The surface covered by this binder was formed by short helices and their adjoining loops, with charged side chains lying beside exposed backbone and a small hydrophobic patch. It belonged to a DNA-binding response regulator of the NarL/FixJ family from Actinomycetes, possibly a single domain of that protein.

The target sequence was: MASLTERETEVLACLGEGMTNGQIAGRLCLSEATVKGHVSRLLEKLGCDNRTRAGLLAYEAGLR

The binder was an antibody Fv, which began as: VH: EVQLVESGGGVVQPGRSLRLSCAASEFTEDDLSTHWVRQAPGKGLEWVALISIVFGLTYYADSVKGRFTISRDNSKNTLYLQMNSLRAEDTAVYYCARYFVVDDDEGMITEVWGQGTTVTVSS VL: EIVMTQSPAFMSATPGDKVNISCKASQDIEDFLNWYQQKPGEAAIFIIQEVSILAPGISPRFSGSGYGTDFTLTINNIESEDAAYYFCLQSKNLIRTFGGGTKVEIK

Modelled complex:
Amino acid sequence: MASLTERETEVLACLGEGMTNGQIAGRLCLSEATVKGHVSRLLEKLGCDNRTRAGLLAYEAGLR
Amino acid sequence: EVQLVESGGGVVQPGRSLRLSCAASEFTEDDLSTHWVRQAPGKGLEWVALISIVFGLTYYADSVKGRFTISRDNSKNTLYLQMNSLRAEDTAVYYCARYFVVDDDEGMITEVWGQGTTVTVSS
Amino acid sequence: EIVMTQSPAFMSATPGDKVNISCKASQDIEDFLNWYQQKPGEAAIFIIQEVSILAPGISPRFSGSGYGTDFTLTINNIESEDAAYYFCLQSKNLIRTFGGGTKVEIK
């Protein structure tokens, strides 16, 4: 959605692939702490209570 | 700079309804979800409700669940809190709060609160 | 529901003091804890993101520490303008909860 930042969009795509925070951090060249914060804010923006459901919702809505 | 302005507060009898509004001075697509928070006279802060930005999913504190409804009107850049079946314990100043991303690479945010609108539920 | 417990409920300080405010969570919230300052009759001000990150424009006299369940807000070299209520908020769950608050007075 247009409500996501560029980094949030990249992190969400990684969640849709089932990646861990460490794997996402490596892929995006961010610290794990930064990735963890992005995941938390993504969950709030999506209204999801866990990362697996966030990835599934994004995939079903066509977000990549 | 974004400013939030709450309105719709007043004095009402128990069992009645009020609708609060939270208007933003400008719309940005980088905004985080908006929350309602309240503060009873002489008491601490109580989180009330959230509406998620992407899918419009809603969450409520147990103390208001079933009586309050959060909603949004994107065409007016406004959020609402419909408060039904008001009780004396709902007497409070009601604030809306919204987060903004200030550094996407570092995950830094800021948060803005409105000035509050007062709801008094009294016989 | 995650219960947040602050202590002390009230304290007095002298200008120049170092002040510590405790916030404890009923369960592990990692570093998903924010701090707010509220002066009487005003809306709260966001001062610290996720334990230790200062919000834009906030004095470096404020700092935070902790992880898991035990957290501390520290005000170094306290000034009269710091007299306020301080609240912690857990952001681990979508349903947020505030601590009960700590009133800080300056003599």

Binder residues are marked HC (heavy chain) or LC (light chain) and numbered sequentially along each chain, not by an antibody scheme. Unmarked residues are the target's. Every structure and every shift in binding came from computation, not measurement. Each design made one change to the best design so far, the incumbent.

With isoleucine in place of HC Phe55, the modelled interface deteriorated sharply relative to the starting design. The phenylalanine, in CDR-H2, had rested against the target's Leu46, Leu57 and Ala61, whereas the variant could not be placed reliably. Isoleucine is also hydrophobic, so the patch probably called for the reach or flat face of the ring.

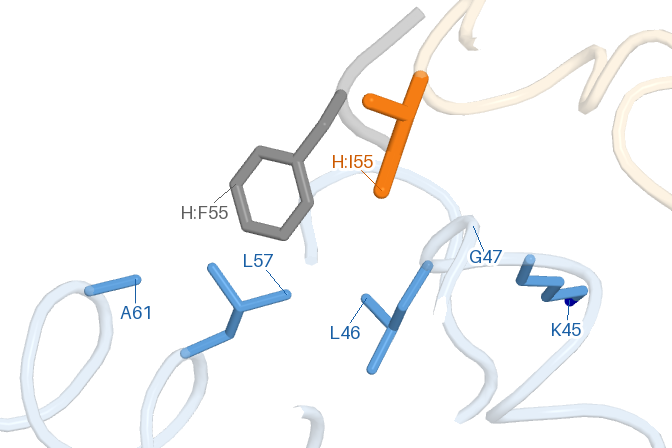
Isoleucine (orange) in place of HC Phe55 (gray), with target residues including Leu46, Leu57 and Ala61 in blue. Dashes in these pictures mark polar contacts in a single prediction; a bond that most other predictions lack is treated as absent in the text.

Asparagine in place of LC Leu94 was far inferior by the score. From CDR-L3, the leucine had lain against Glu44, Gly47 and Cys48, where a target helix runs into a loop. No dependable binding geometry emerged with asparagine. The two side chains are similar in size, which suggested that a polar amide was a poor substitute for nonpolar packing.

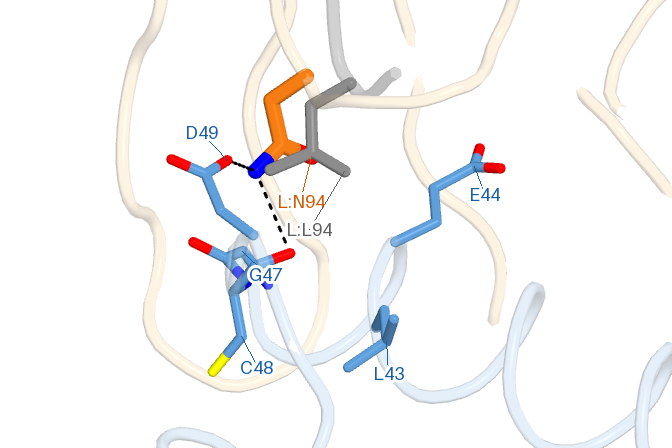
Asparagine in place of LC Leu94, beside target Glu44, Gly47 and Cys48.

Tyrosine in place of LC Leu94 also fell far below the incumbent. The leucine's fit against Glu44, Gly47 and Cys48 gave way to an uncertain complex. Tyrosine offers ample nonpolar surface, but its long, rigid ring may not have fitted the space.

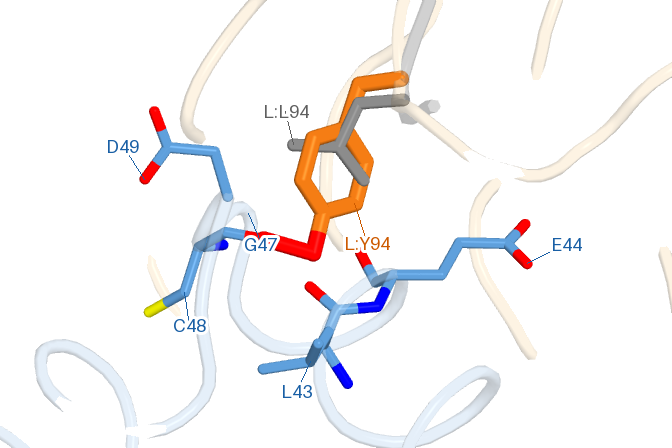
Tyrosine in place of LC Leu94, with target Leu43, Glu44 and Gly47 to Asp49.

Putting tyrosine in place of HC Ile109 left the modelled interface about level. The isoleucine, in CDR-H3, had only grazed Arg41, and the tyrosine settled against it. The added contact brought no clear predicted gain, and the change was not kept.

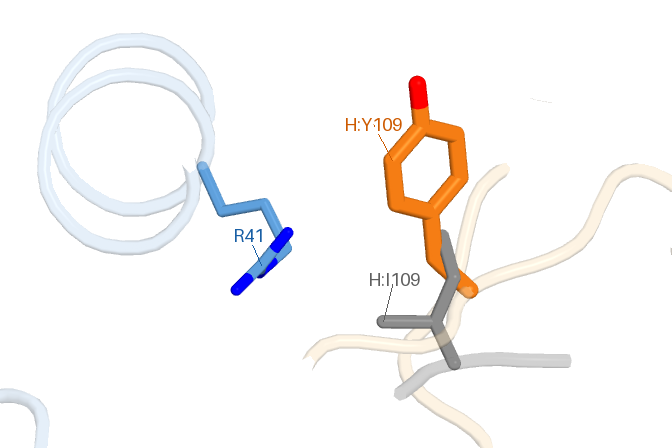
Tyrosine in place of HC Ile109, next to target Arg41.

A design with phenylalanine in place of HC Gly107 was inferior by the score. This CDR-H3 glycine had hydrogen-bonded to Arg41 through its backbone, and the variant had no well-defined placement. Glycine permits close approaches and backbone angles that other residues resist, so a large side chain may have disturbed the loop presenting that bond.

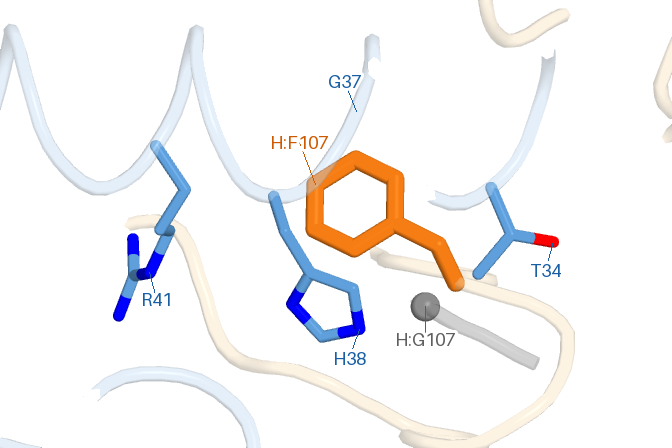
Phenylalanine in place of HC Gly107, near target Thr34, Gly37, His38 and Arg41.

When glutamate stood in place of HC Leu50, the modelled interface deteriorated. The CDR-H2 leucine had been just within reach of Glu44. The new complex was too uncertain to read, but a negative charge so near the target's carboxylate would plausibly have been repelled.

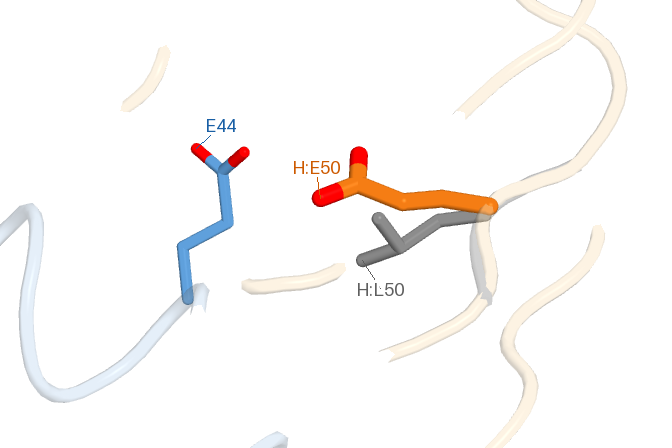
Glutamate in place of HC Leu50, overlaid on the incumbent's pose beside target Glu44.

Asparagine in place of HC Val101 made no appreciable difference to the score. Both side chains leaned on Thr5 from CDR-H3, so this contact seemed to tolerate a small residue of either polarity. The valine stayed.

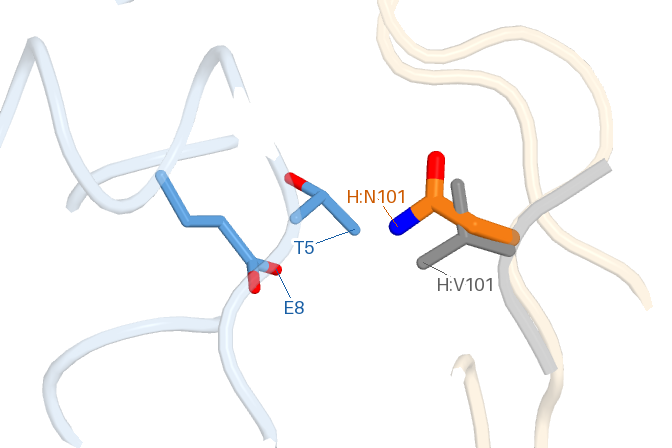
Asparagine in place of HC Val101, with target Thr5 and Glu8.

With tyrosine in place of HC Leu32, the design roughly tied with the incumbent and was set aside. The leucine in CDR-H1 had brushed Lys45, while the tyrosine found no consistent partner. That marginal contact apparently contributed little.

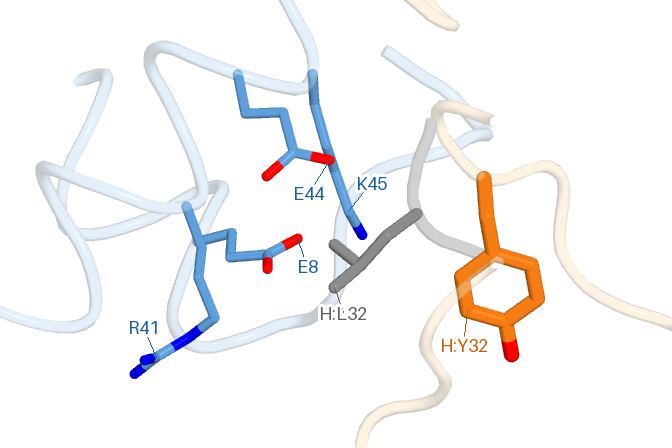
Tyrosine in place of HC Leu32, with target Glu8, Arg41, Glu44 and Lys45.

Tyrosine in place of HC Ser52 proved inferior by the score. The serine, in CDR-H2, had sat lightly against the stretch from Glu44 to Gly47, and the variant could not be positioned with confidence. Its neighbours HC Ile53 and HC Val54 had bonded backbone to backbone with Lys45, a close approach that probably left no room for a ring.

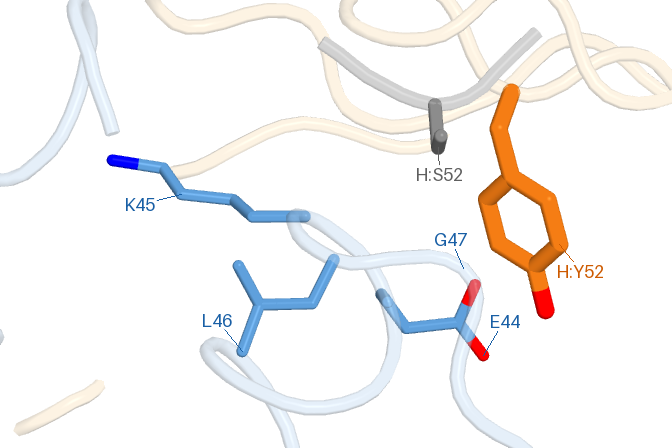
Tyrosine in place of HC Ser52, along target Glu44 to Gly47.

With glutamine in place of LC Asp31, the modelled interface improved greatly. The aspartate in CDR-L1 had formed a salt bridge with Lys36. Glutamine instead packed against that lysine and hydrogen-bonded to the backbone of Ala33, while neighbouring LC Glu30 lost its packing on Lys36 but kept its salt bridge. Glutamine is longer than aspartate and can donate a hydrogen bond, so it may have traded a partly redundant charge for a new anchor. This design became the incumbent.

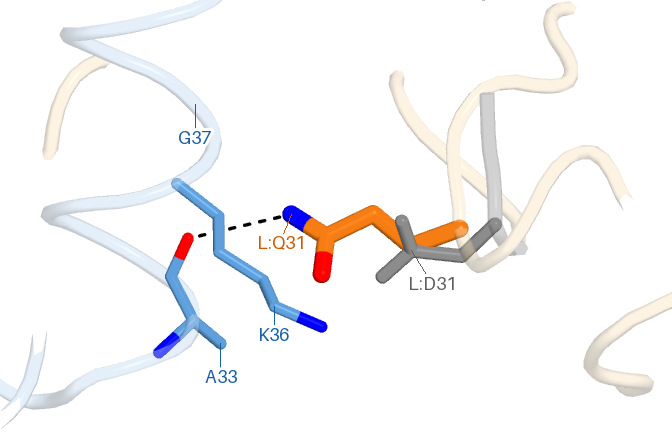
Glutamine in place of LC Asp31, beside target Ala33, Lys36 and Gly37.

On that background, phenylalanine in place of LC Leu94 was far inferior by the score. Where leucine had fitted against Glu44 and the following loop, the variant yielded no trustworthy arrangement. Since phenylalanine lacks tyrosine's hydroxyl, the ring itself now seemed the likelier problem for both.

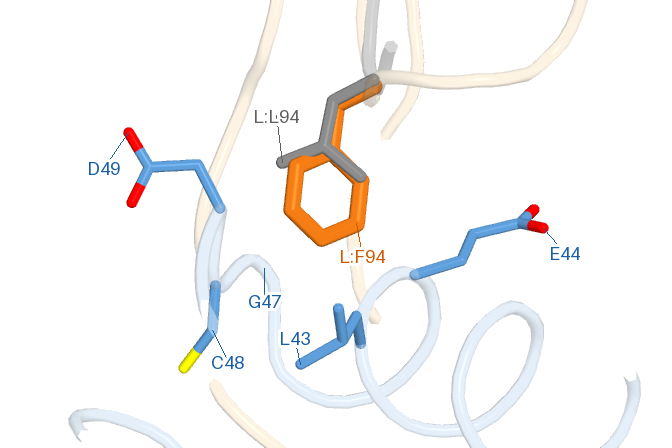
Phenylalanine in place of LC Leu94, overlaid on the incumbent's pose near target Glu44 and Gly47 to Asp49.

Isoleucine in place of HC Leu57 was superior by the score, and it joined LC Gln31 in a new incumbent. Old and new side chains both rested on Gly47 from CDR-H2. Meanwhile, HC Ser52 lost a hydrogen bond to the backbone of Leu46, and HC Phe55 lost contact with the target's Leu57. These contacts did not explain the gain, though isoleucine branches nearer the backbone and might have steadied the local conformation.

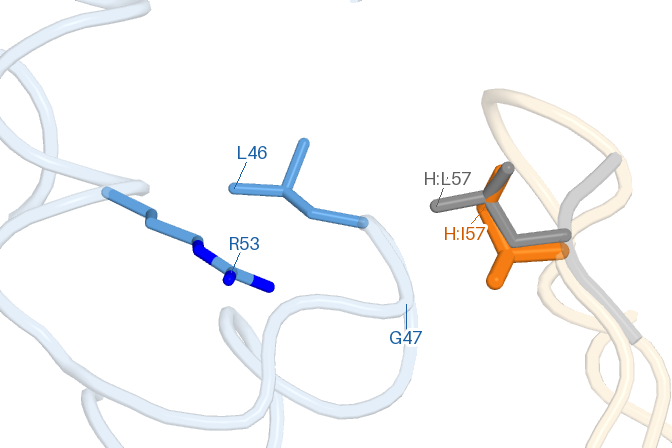
Isoleucine in place of HC Leu57, with target Leu46, Gly47 and Arg53.

Phenylalanine in place of LC Glu30 made the modelled interface deteriorate severely. The CDR-L1 salt bridge to Lys36 vanished, and the ring made no lasting contact in return. Farther away, HC Tyr99 stopped packing against Arg41 and Glu44. With LC Asp31 already replaced, the glutamate had been the lysine's remaining charged partner, which may have made it costly to remove.

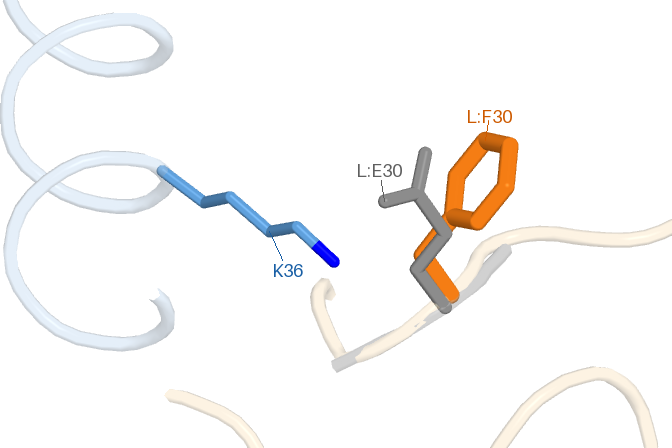
Phenylalanine in place of LC Glu30, shown with target Lys36.

The design carrying isoleucine in place of LC Arg96 scored far below the incumbent. The arginine had reached from CDR-L3 to form a salt bridge with Glu44, whereas the shorter, neutral isoleucine did not engage the target. The binder also shifted, and HC Ile53 lost its packing against Ser3 and Lys45, as did HC Tyr59 against Gly47. The salt bridge therefore appeared to help orient the whole Fv.

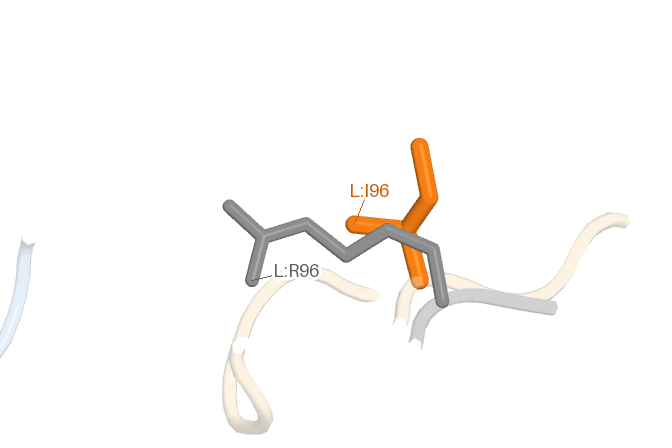
Isoleucine in place of LC Arg96, with the incumbent overlaid on the new pose and no target residue near enough to draw.

Phenylalanine in place of LC Leu94, tried again with HC Ile57 present, was once more far inferior by the score. In this incumbent the leucine touched Glu44, Gly47 and Asp49, and with the ring the placement was again unresolved. The heavy-chain change had evidently not relieved the difficulty.

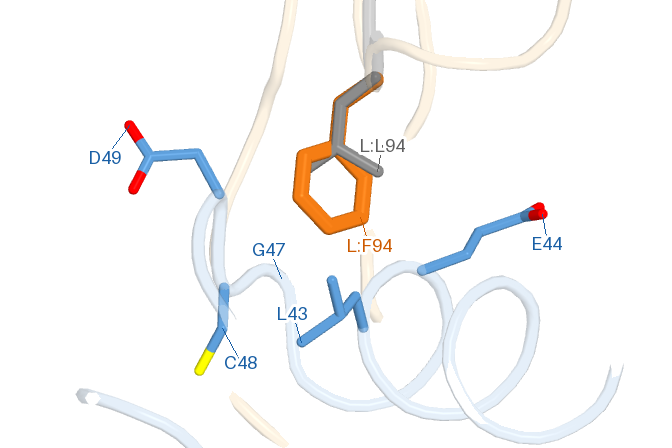
Phenylalanine in place of LC Leu94, overlaid on the incumbent's pose by target Glu44, Gly47 and Asp49.

With histidine in place of LC Glu30, the modelled interface deteriorated steeply. The salt bridge to Lys36 was lost, and histidine held no stable contact with the target. Because a polar ring had now failed alongside a nonpolar one, the missing negative charge was the simplest explanation, although ring shape could also have mattered.

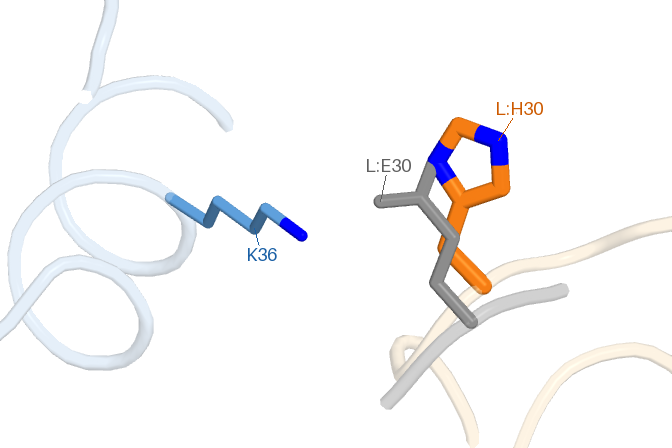
Histidine in place of LC Glu30, shown with target Lys36.

The best design overall carried glutamine in place of LC Asp31 and isoleucine in place of HC Leu57. It was far superior to the start by the score, and its interface was predicted with confidence.

Its sequence was: VH: EVQLVESGGGVVQPGRSLRLSCAASEFTEDDLSTHWVRQAPGKGLEWVALISIVFGITYYADSVKGRFTISRDNSKNTLYLQMNSLRAEDTAVYYCARYFVVDDDEGMITEVWGQGTTVTVSS VL: EIVMTQSPAFMSATPGDKVNISCKASQDIEQFLNWYQQKPGEAAIFIIQEVSILAPGISPRFSGSGYGTDFTLTINNIESEDAAYYFCLQSKNLIRTFGGGTKVEIK

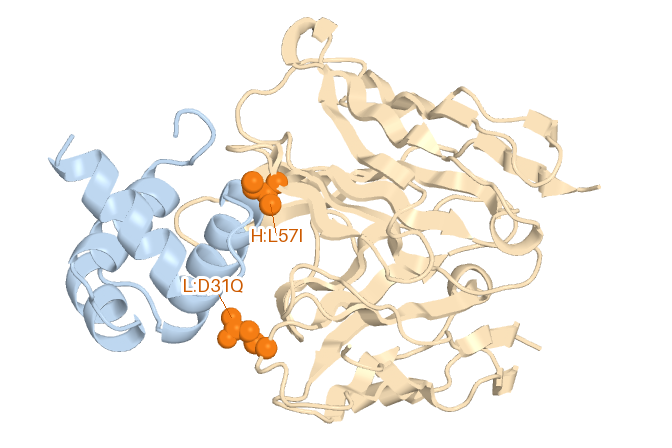
The whole final complex, with the target pale blue, the binder pale orange, and LC Gln31 and HC Ile57 as orange spheres.

Against this target, the predictions favored a binder that answered the exposed charges: a long, positive LC Arg96 for Glu44 and an acidic LC Glu30 for Lys36. Beside that acid, they preferred the neutral amide of LC Gln31, which reached the backbone of Ala33, to a second carboxylate. Other polar contacts were present in the final model but never tested. HC Ser33 and HC His35 bonded to Glu44, LC Glu50 paired with Arg41, HC Asp104 and HC Asp105 engaged Thr5 to Arg7, and the CDR-H2 backbone bonded to that of Lys45.

Around the loop from Leu46 to Asp49, the predictions favored nonpolar side chains of particular shapes: the ring of HC Phe55, the branching of HC Ile57, and LC Leu94 over either an amide or an aromatic ring. The changes tried at HC Leu32, HC Val101 and HC Ile109 mattered little. What the predictions argued against was bulk at HC Ser52 or HC Gly107, an acid at HC Leu50 facing Glu44, and giving up the salt bridges of LC Glu30 and LC Arg96.